Mutations in a minibinder against a putative nitroreductase

The target, a putative nitroreductase TM1586 domain-containing protein: MQMLDLMKERHSVRQYSDKKIDGDVKTKLDTCVASINEESGLSMQIFYNEPNCFNSMLAHYGKFSNVKNYIAIVGKKEEQEKAGYYGEKLVLKCQELGLNTCWVALTHGKVNVQTKPQQKLLILIALGYGTNTGVAHKSKPIKELCKEDAYPEWFMKGMEAVSLAPTAMNQQKFLFEMKNGQVYAKALRGFYSKIDLGIVKYHFEAVTVHKVR

The starting 64-residue minibinder: LEEQMKELERLAERLFKLVEEGTDESIDEATEVFLEVRKLFQKIKEEHPEMEGLELVLPYEPNQ

Modelled complex:
């Protein structure tokens, strides 16, 4: 399955079945997490069958149901973009394995993460076997996601991938451009916009094989 | 406290409605509402530290 096809299938899913993550799927997922931690320097920590994280009074407004597994991304406070980049790499691996996910912004929570000095919990990802496949978000037109210019076809294919990326509150507060043949992207003002920037950079790079600076 | 919790629920319901509409204008307004939610939430936590288990959980792509 092509990467863009996985990106089209990936939606935020908040209602999950009781099916456990085990066997070959768990082994592949644990291996992927270990590989990402080694490559990125982040401390991604995956928790299986721990239902208490999402029992808050306000979780009801997010419509979460039966979330028993999650990924905690731990790193330095300045590593927010990196967390988005590698977290989305993991999300798309989960999609390939037949799992569903949802990025979750928490201001406060009961999570048993291990942290070293100078590290903190940056963000969570809920995961499991969904009871539905979610729905595609509404996206801004691609012309609003990049500076007005004439772009090669591969850049526009990258922007298609970018439009499929999850962002906090579906805000899409970022901007792409190309200068002297180099692709650049920046976060605009918004909550979690640095994490969003990492997510969209991964989408662009994974589809086009062009680095975003 | 009771009045503050009612306001928090009202703001949260408005927040998700604005995100569900999904226009540029409604998302910009949702950002402002979220800042009000966060400010009120912090005030409640400061004034009522005995409120255990109160969390603010906001998902990515929250409309379904």
């Amino acid at each position: 399955m092509q990467m863009l096809d996985l990106m089209k299938e990936r939606h935020s899913v908040r209602q999950y079945s009781d099916k456990k993550i085990d066997g070959d799927v768990k082994t592949k997922l644990d291996t992927c997490v270990a590989s990402i931690n080694e490559e990125s320097g982040l401390s991604m920590q995956i928790f299986y069958n721990e239902p208490n994280c999402f029992n808050s009074m306000l979780a009801h407004y997010g419509k979460f149901s039966n979330v028993k597994n999650y990924i905690a991304i731990v790193g330095k406070k300045e590593e927010q973009e990196k967390a988005g980049y590698y977290g989305e790499k993991l999300v798309l691996k989960c999609q390939e394995l037949g799992l569903n996910t949802c990025w979750v912004a928490l201001t406060h929570g009961k999570v048993n993460v291990q942290t070293k000095p100078q590290q903190k919990l940056l963000i969570l990802i809920a995961l499991g076997y969904g009871t539905n496949t979610g729905v595609a978000h509404k996206s801004k037109p691609i012309k609003e996601l990049c500076k007005e210019d004439a772009y090669p076809e591969w850049f526009m294919k990258g922007m298609e991938a970018v439009s499929l990326a999850p962002t906090a509150m579906n805000q899409q507060k970022f901007l792409f451009e190309m200068k002297n043949g180099q692709v650049y992207a920046k976060a605009l003002r918004g909550f979690y916009s640095k994490i969003d920037l990492g997510i969209v950079k991964y989408h662009f790079e994974a589809v086009t094989v062009h680095k975003v600076r | 406290l009771e009045e503050q919790m009612k306001e928090l629920e009202r703001l949260a319901e408005r927040l998700f409605k604005l995100v569900e509409e999904g226009t540029d204008e409604s998302i910009d307004e949702a950002t402002e509402v979220f800042l009000e939610v966060r400010k009120l939430f912090q005030k409640i936590k400061e004034e009522h530290p005995e409120m255990e288990g109160l969390e603010l959980v906001l998902p990515y792509e929250p409309n379904q």

In the starting model, the binder's two helices lay against target Y61, M169 and F191. Its tail ran along target W103 to T107 and reached a region lined by target R10, S12, P166 to A168 and D196. All structures and binding effects here were computed, not measured. Each variant was compared with its parent, the best design up to that point, and only a higher-ranking variant replaced it. Mutations always refer to the binder.

Q64→H left predicted binding unchanged. The binder's terminal residue moved from target R14 to V135, apparently an even trade.

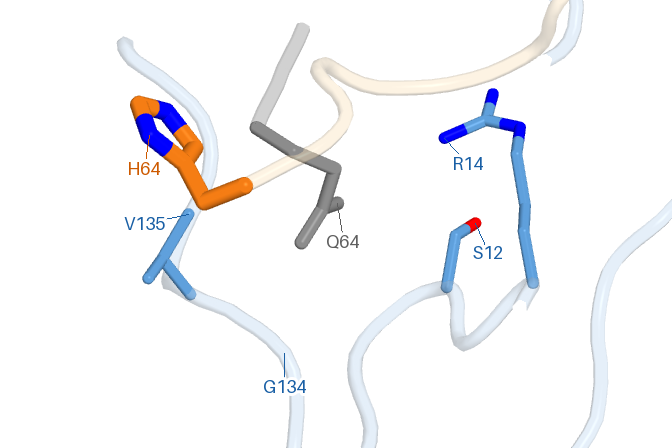
Q64→H near target R14 and V135, with the old side chain gray, the new one orange and target residues blue. Only one of the repeated predictions is pictured each time, with dashes for its possible hydrogen bonds; the discussion ignores those that don't recur across predictions.

Y60→K made predicted binding far weaker. This tail tyrosine had nestled among target W103, I123, P166 and I199 and hydrogen-bonded to target D196. The lysine could not be placed reliably. Although its charge might seem to complement the aspartate, a flexible cation is probably a poor substitute for a ring in such largely nonpolar surroundings.

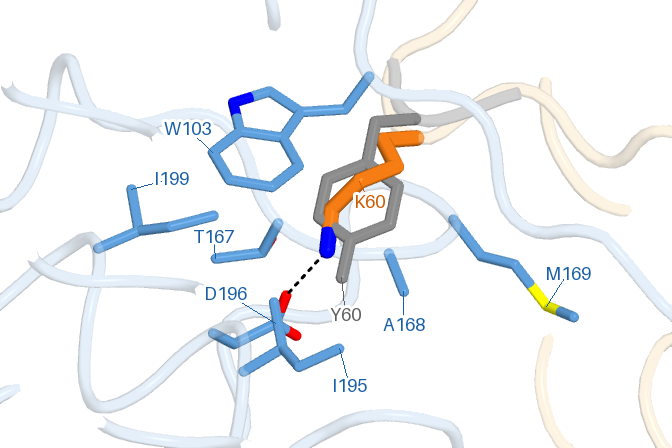
Y60→K with target W103, D196 and I199.

K45→T, in the second helix, ranked about level with the parent. Neither residue made a lasting contact with the target, and new contacts elsewhere brought no net benefit.

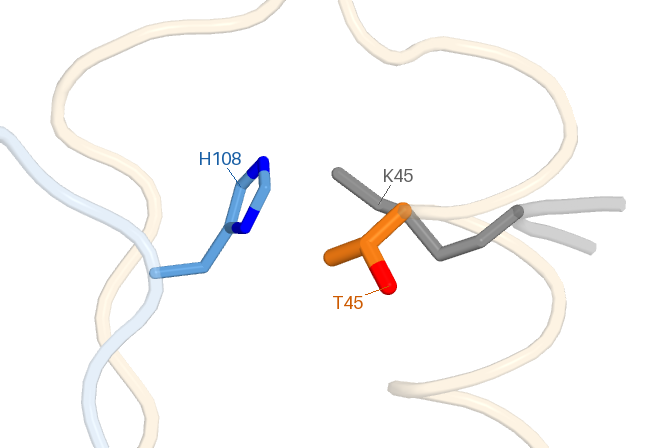
K45→T beside target H108.

With Q64→N, computed binding went up. The glutamine had rested on target R14, whereas the asparagine lay against target V135 and hydrogen-bonded to its backbone. The shorter side chain may have positioned the amide better for that bond. Binder R38 also met target T107, and this variant became the parent.

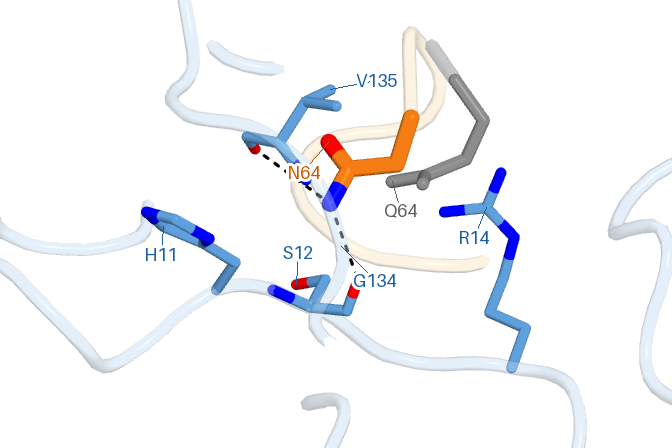
Q64→N with target R14, G134 and V135.

E32→D, F34→L and E55→L together reduced predicted binding. In the second helix, position 32 lost its salt bridge to target R189, and position 34 exchanged target T107 for M169 while keeping F191. In the tail, L55 touched target C53 and L106 but lacked the glutamate's hydrogen bonds to the backbone of target H108 and K110. Lost polar contacts may have mattered, but no single mutation can be blamed.

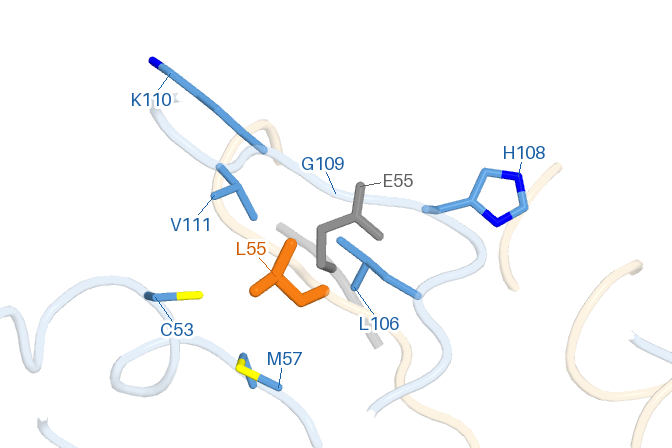
E55→L with target C53, L106, H108 and K110.

Y60→W ranked lower. Tryptophan kept much of the tyrosine's packing and a hydrogen bond to target D196, but its backbone bonded to target M169 and N170 instead of S12 and W103. The larger ring seemed to fit only by shifting the tail.

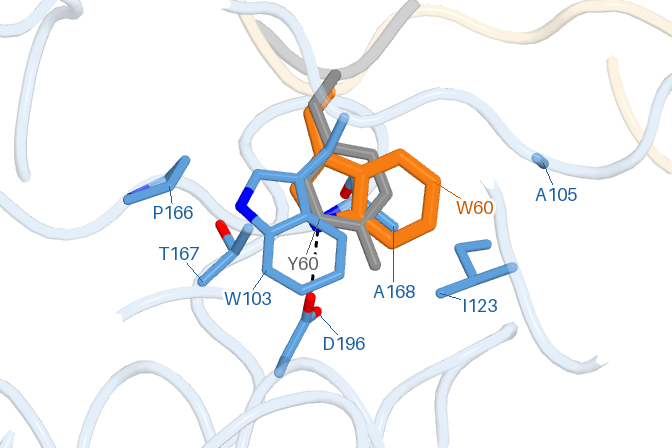
Y60→W among target W103, I123, P166 and D196.

Computed binding went down with K45→S. In this parent the lysine leaned on target H108, which serine only grazed, and binder R38 also came off target T107. Threonine had been tolerated when K45 had no steady contact to lose, so the difference may reflect the parent as much as the substitution.

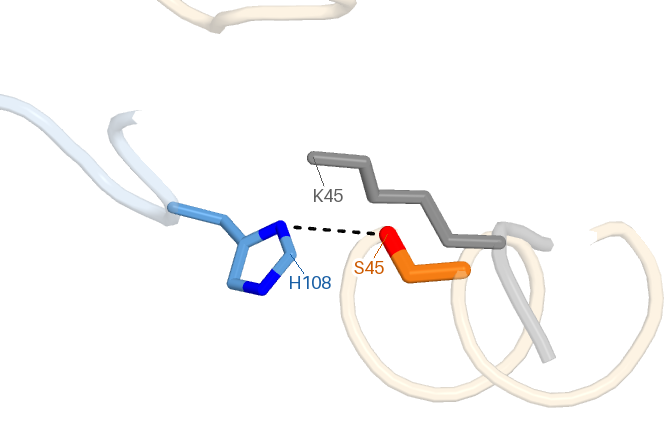
K45→S beside target H108.

E61→M weakened predicted binding. The tail glutamate had formed a salt bridge with target R10 and hydrogen bonds with target S12 and H137. Methionine lay against target P166 and T167 but made none of those bonds, suggesting that this polar spot needed a carboxylate more than nonpolar bulk.

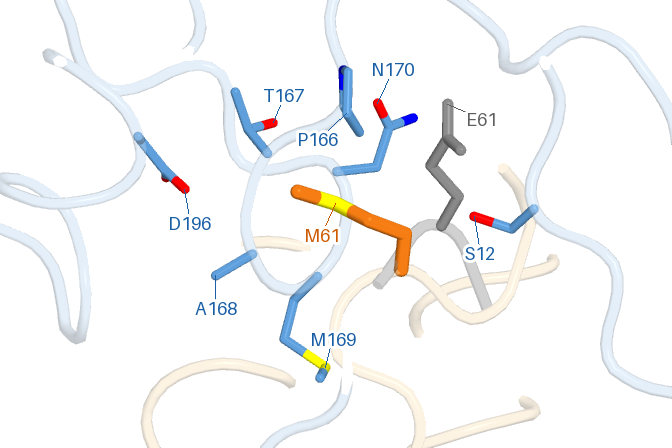
E61→M near target S12, P166 and T167.

Predicted binding was reduced by L56→E. The leucine had touched target L58 and Y61 while its backbone paired with target T107. Glutamate still touched and hydrogen-bonded to that threonine, but lost the backbone pairing and both hydrophobic neighbours, which probably suited a charge poorly.

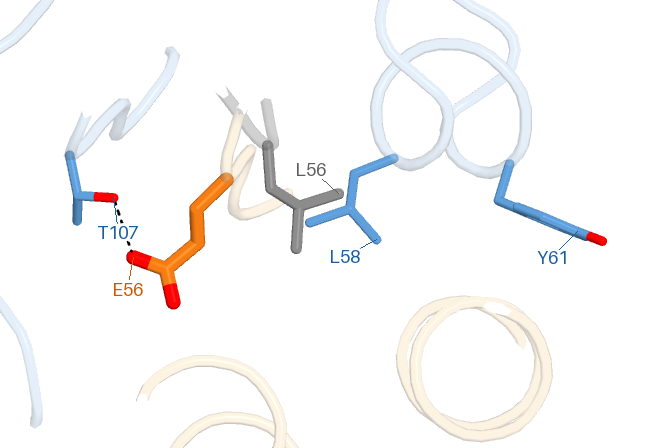
L56→E with target L58, Y61 and T107.

F41→I, in the second helix, improved predicted binding and was carried forward. Phenylalanine had contacted target T107 and H108, while isoleucine reached only the threonine. Elsewhere, binder E52 met target K110 and binder N63 met target R14. A smaller side chain may have let the tail settle differently, though the contacts offer no clear explanation.

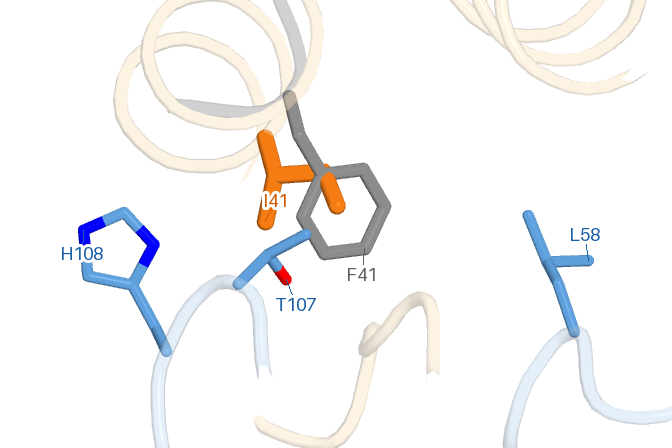
F41→I next to target T107 and H108.

The combination of D24→T, Y60→L and E61→D ranked far lower. D24 had only brushed target K140, so threonine had little to lose there. L60 stayed against target W103 and I123 but gave up target P166, I199 and the hydrogen bond to D196. D61 kept its charge and a bond to target S12, yet no longer reached target R10 or H137. The tail mutations were the likelier causes, though their effects were not separated.

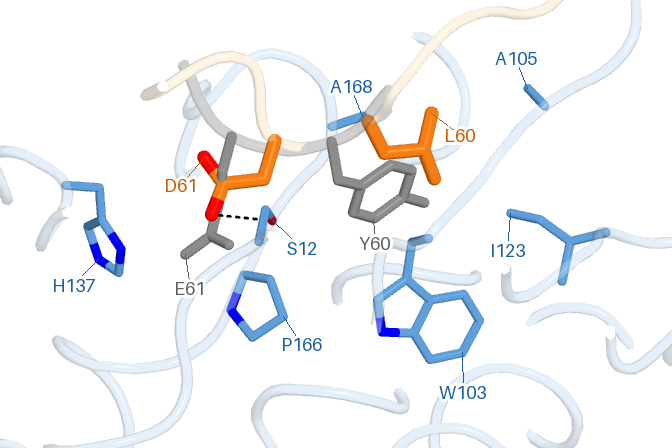
Y60→L and E61→D with target S12, W103, I123 and H137.

D28→H made no real difference to predicted binding. It removed a salt bridge between the second helix and target K173 and formed no steady contact in its place. Salt bridges often add little when water competes for both charges, which may have applied here.

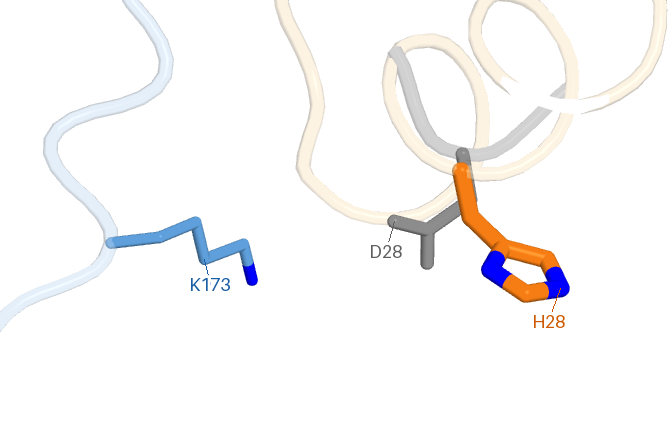
D28→H beside target K173.

Predicted binding was stronger with E55→Y, which became the parent. Glutamate had hydrogen-bonded to target T107 and H108. Tyrosine instead lay across target S56, H108 and G109, with its backbone bonded to the serine. Nearby, binder M51 and G53 both engaged target M57, so a rearranged loop may have more than repaid the lost bonds.

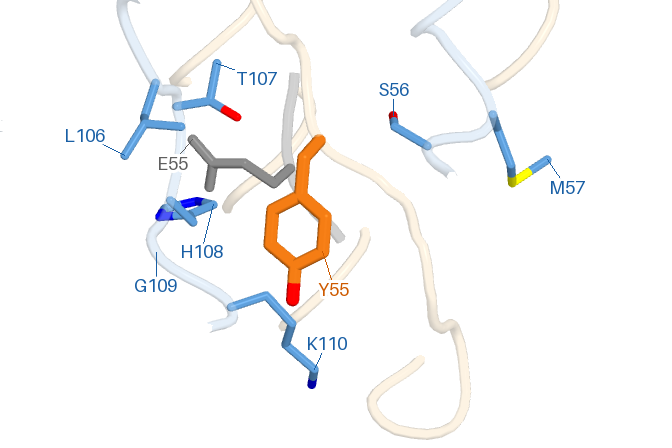
E55→Y with target S56, M57, H108 and G109.

L8→V, E13→Y and Y55→S together left computed binding about the same. In the first helix, V8 preserved the contact with target L58, while Y13 only skimmed target Y61, where the glutamate had rested. S55 touched target L106 in place of the tyrosine's partners. The ring at 55 therefore seemed dispensable, although opposing effects could have cancelled.

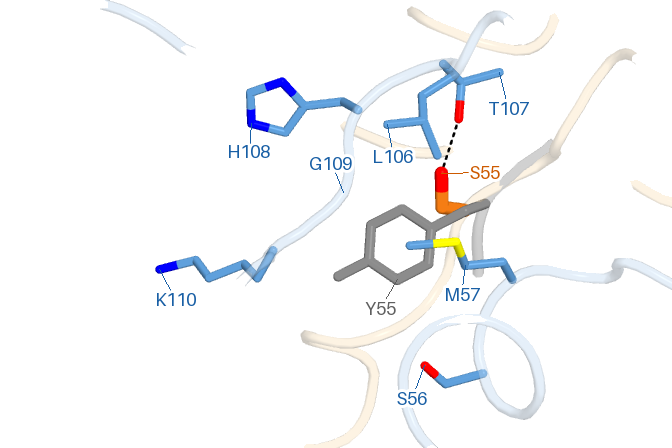
Y55→S with target S56, L106 and H108.

L15→Y, Y55→E and N64→Q together ranked higher, and all were kept. In the first helix, Y15 reached target M169, where the parent's leucine had no steady contact. The restored E55 hydrogen-bonded along the backbone of target T107 to K110, and binder R38 also bonded to that loop. Q64, like N64 in this parent, hardly touched the target. Since two of these mutations undid earlier gains, it is tempting to credit Y15, but it was never tested alone.

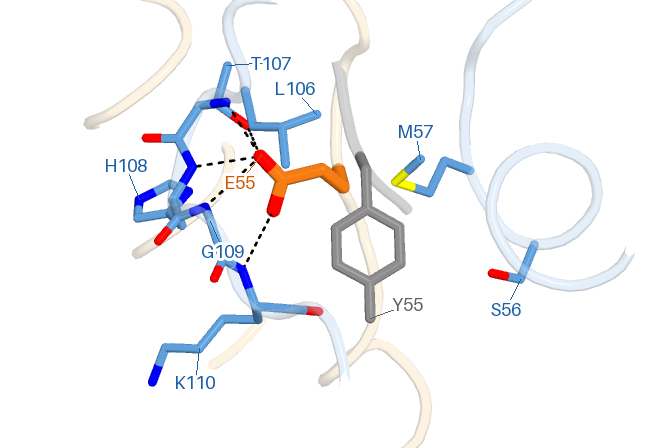
Y55→E along target T107, H108, G109 and K110.

Computed binding went down sharply with A30→Y in the second helix. Alanine had scarcely reached target M169. Tyrosine pressed against it, but binder V19 and I27 lost their hold on that methionine, and binder D24 lost a salt bridge to target K140. The bulky ring probably crowded out existing packing.

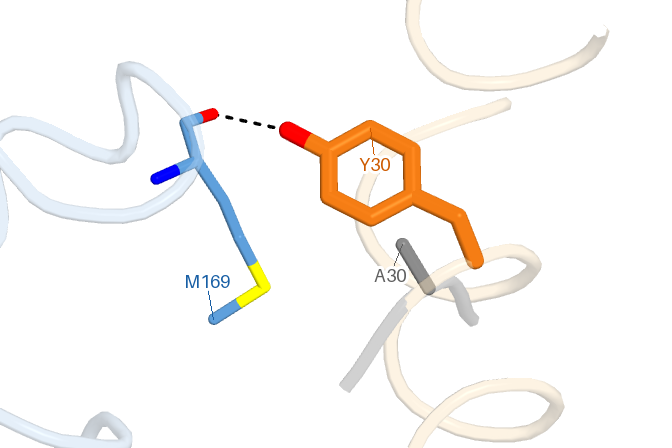
A30→Y beside target M169.

N63→W, near the end of the tail, ranked lower. Asparagine had lightly touched target R14 and V135, and tryptophan merely grazed the arginine. Further back, binder E55 lost its bond to target K110 and binder V57 came away from target L58. The large ring may have disturbed the tail without finding a place of its own.

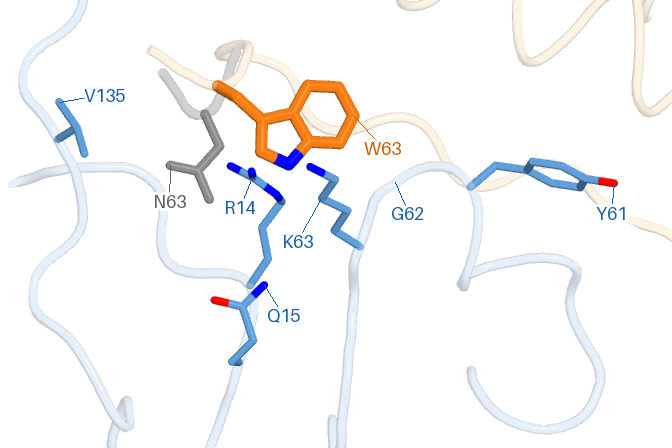
N63→W near target R14 and V135.

The best design overall was the variant made with L15→Y, Y55→E and N64→Q: LEEQMKELERLAERYFKLVEEGTDESIDEATEVFLEVRKLIQKIKEEHPEMEGLELVLPYEPNQ

It ranked far higher than the start and had a confidently predicted interface. Because positions 55 and 64 had reverted, its only net mutations were L15→Y and F41→I.

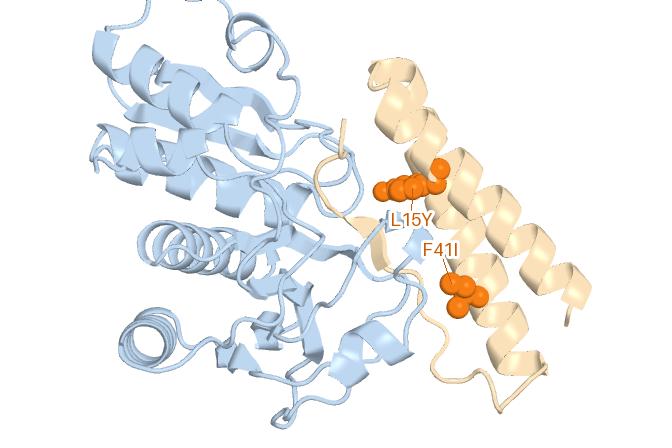
The final complex, with the target pale blue, the binder pale orange and side chains that differ from the start as orange spheres.

For this target, the predictions favored a tail whose backbone paired with target W103, A105 and T107. On that tail they favored tyrosine at 60, filling the pocket and bonding to target D196, glutamate at 61, long enough to reach target R10 and H137, and leucine at 56 against target Y61. Binder V57 sat in a broad hydrophobic patch but was never varied. Position 55 could use glutamate or tyrosine depending on context, and the preference at 64 also appeared to depend on the rest of the design.

On the helices, the predictions favored isoleucine over phenylalanine at 41 and, less certainly, tyrosine at 15 joining V19 and I27 around target M169, with a small residue at 30 to leave them room. The salt bridge from binder D28 was optional. They disfavored replacing Y60 or E61, placing a negative charge at 56 or serine at 45, and adding a large ring at 30 or 63.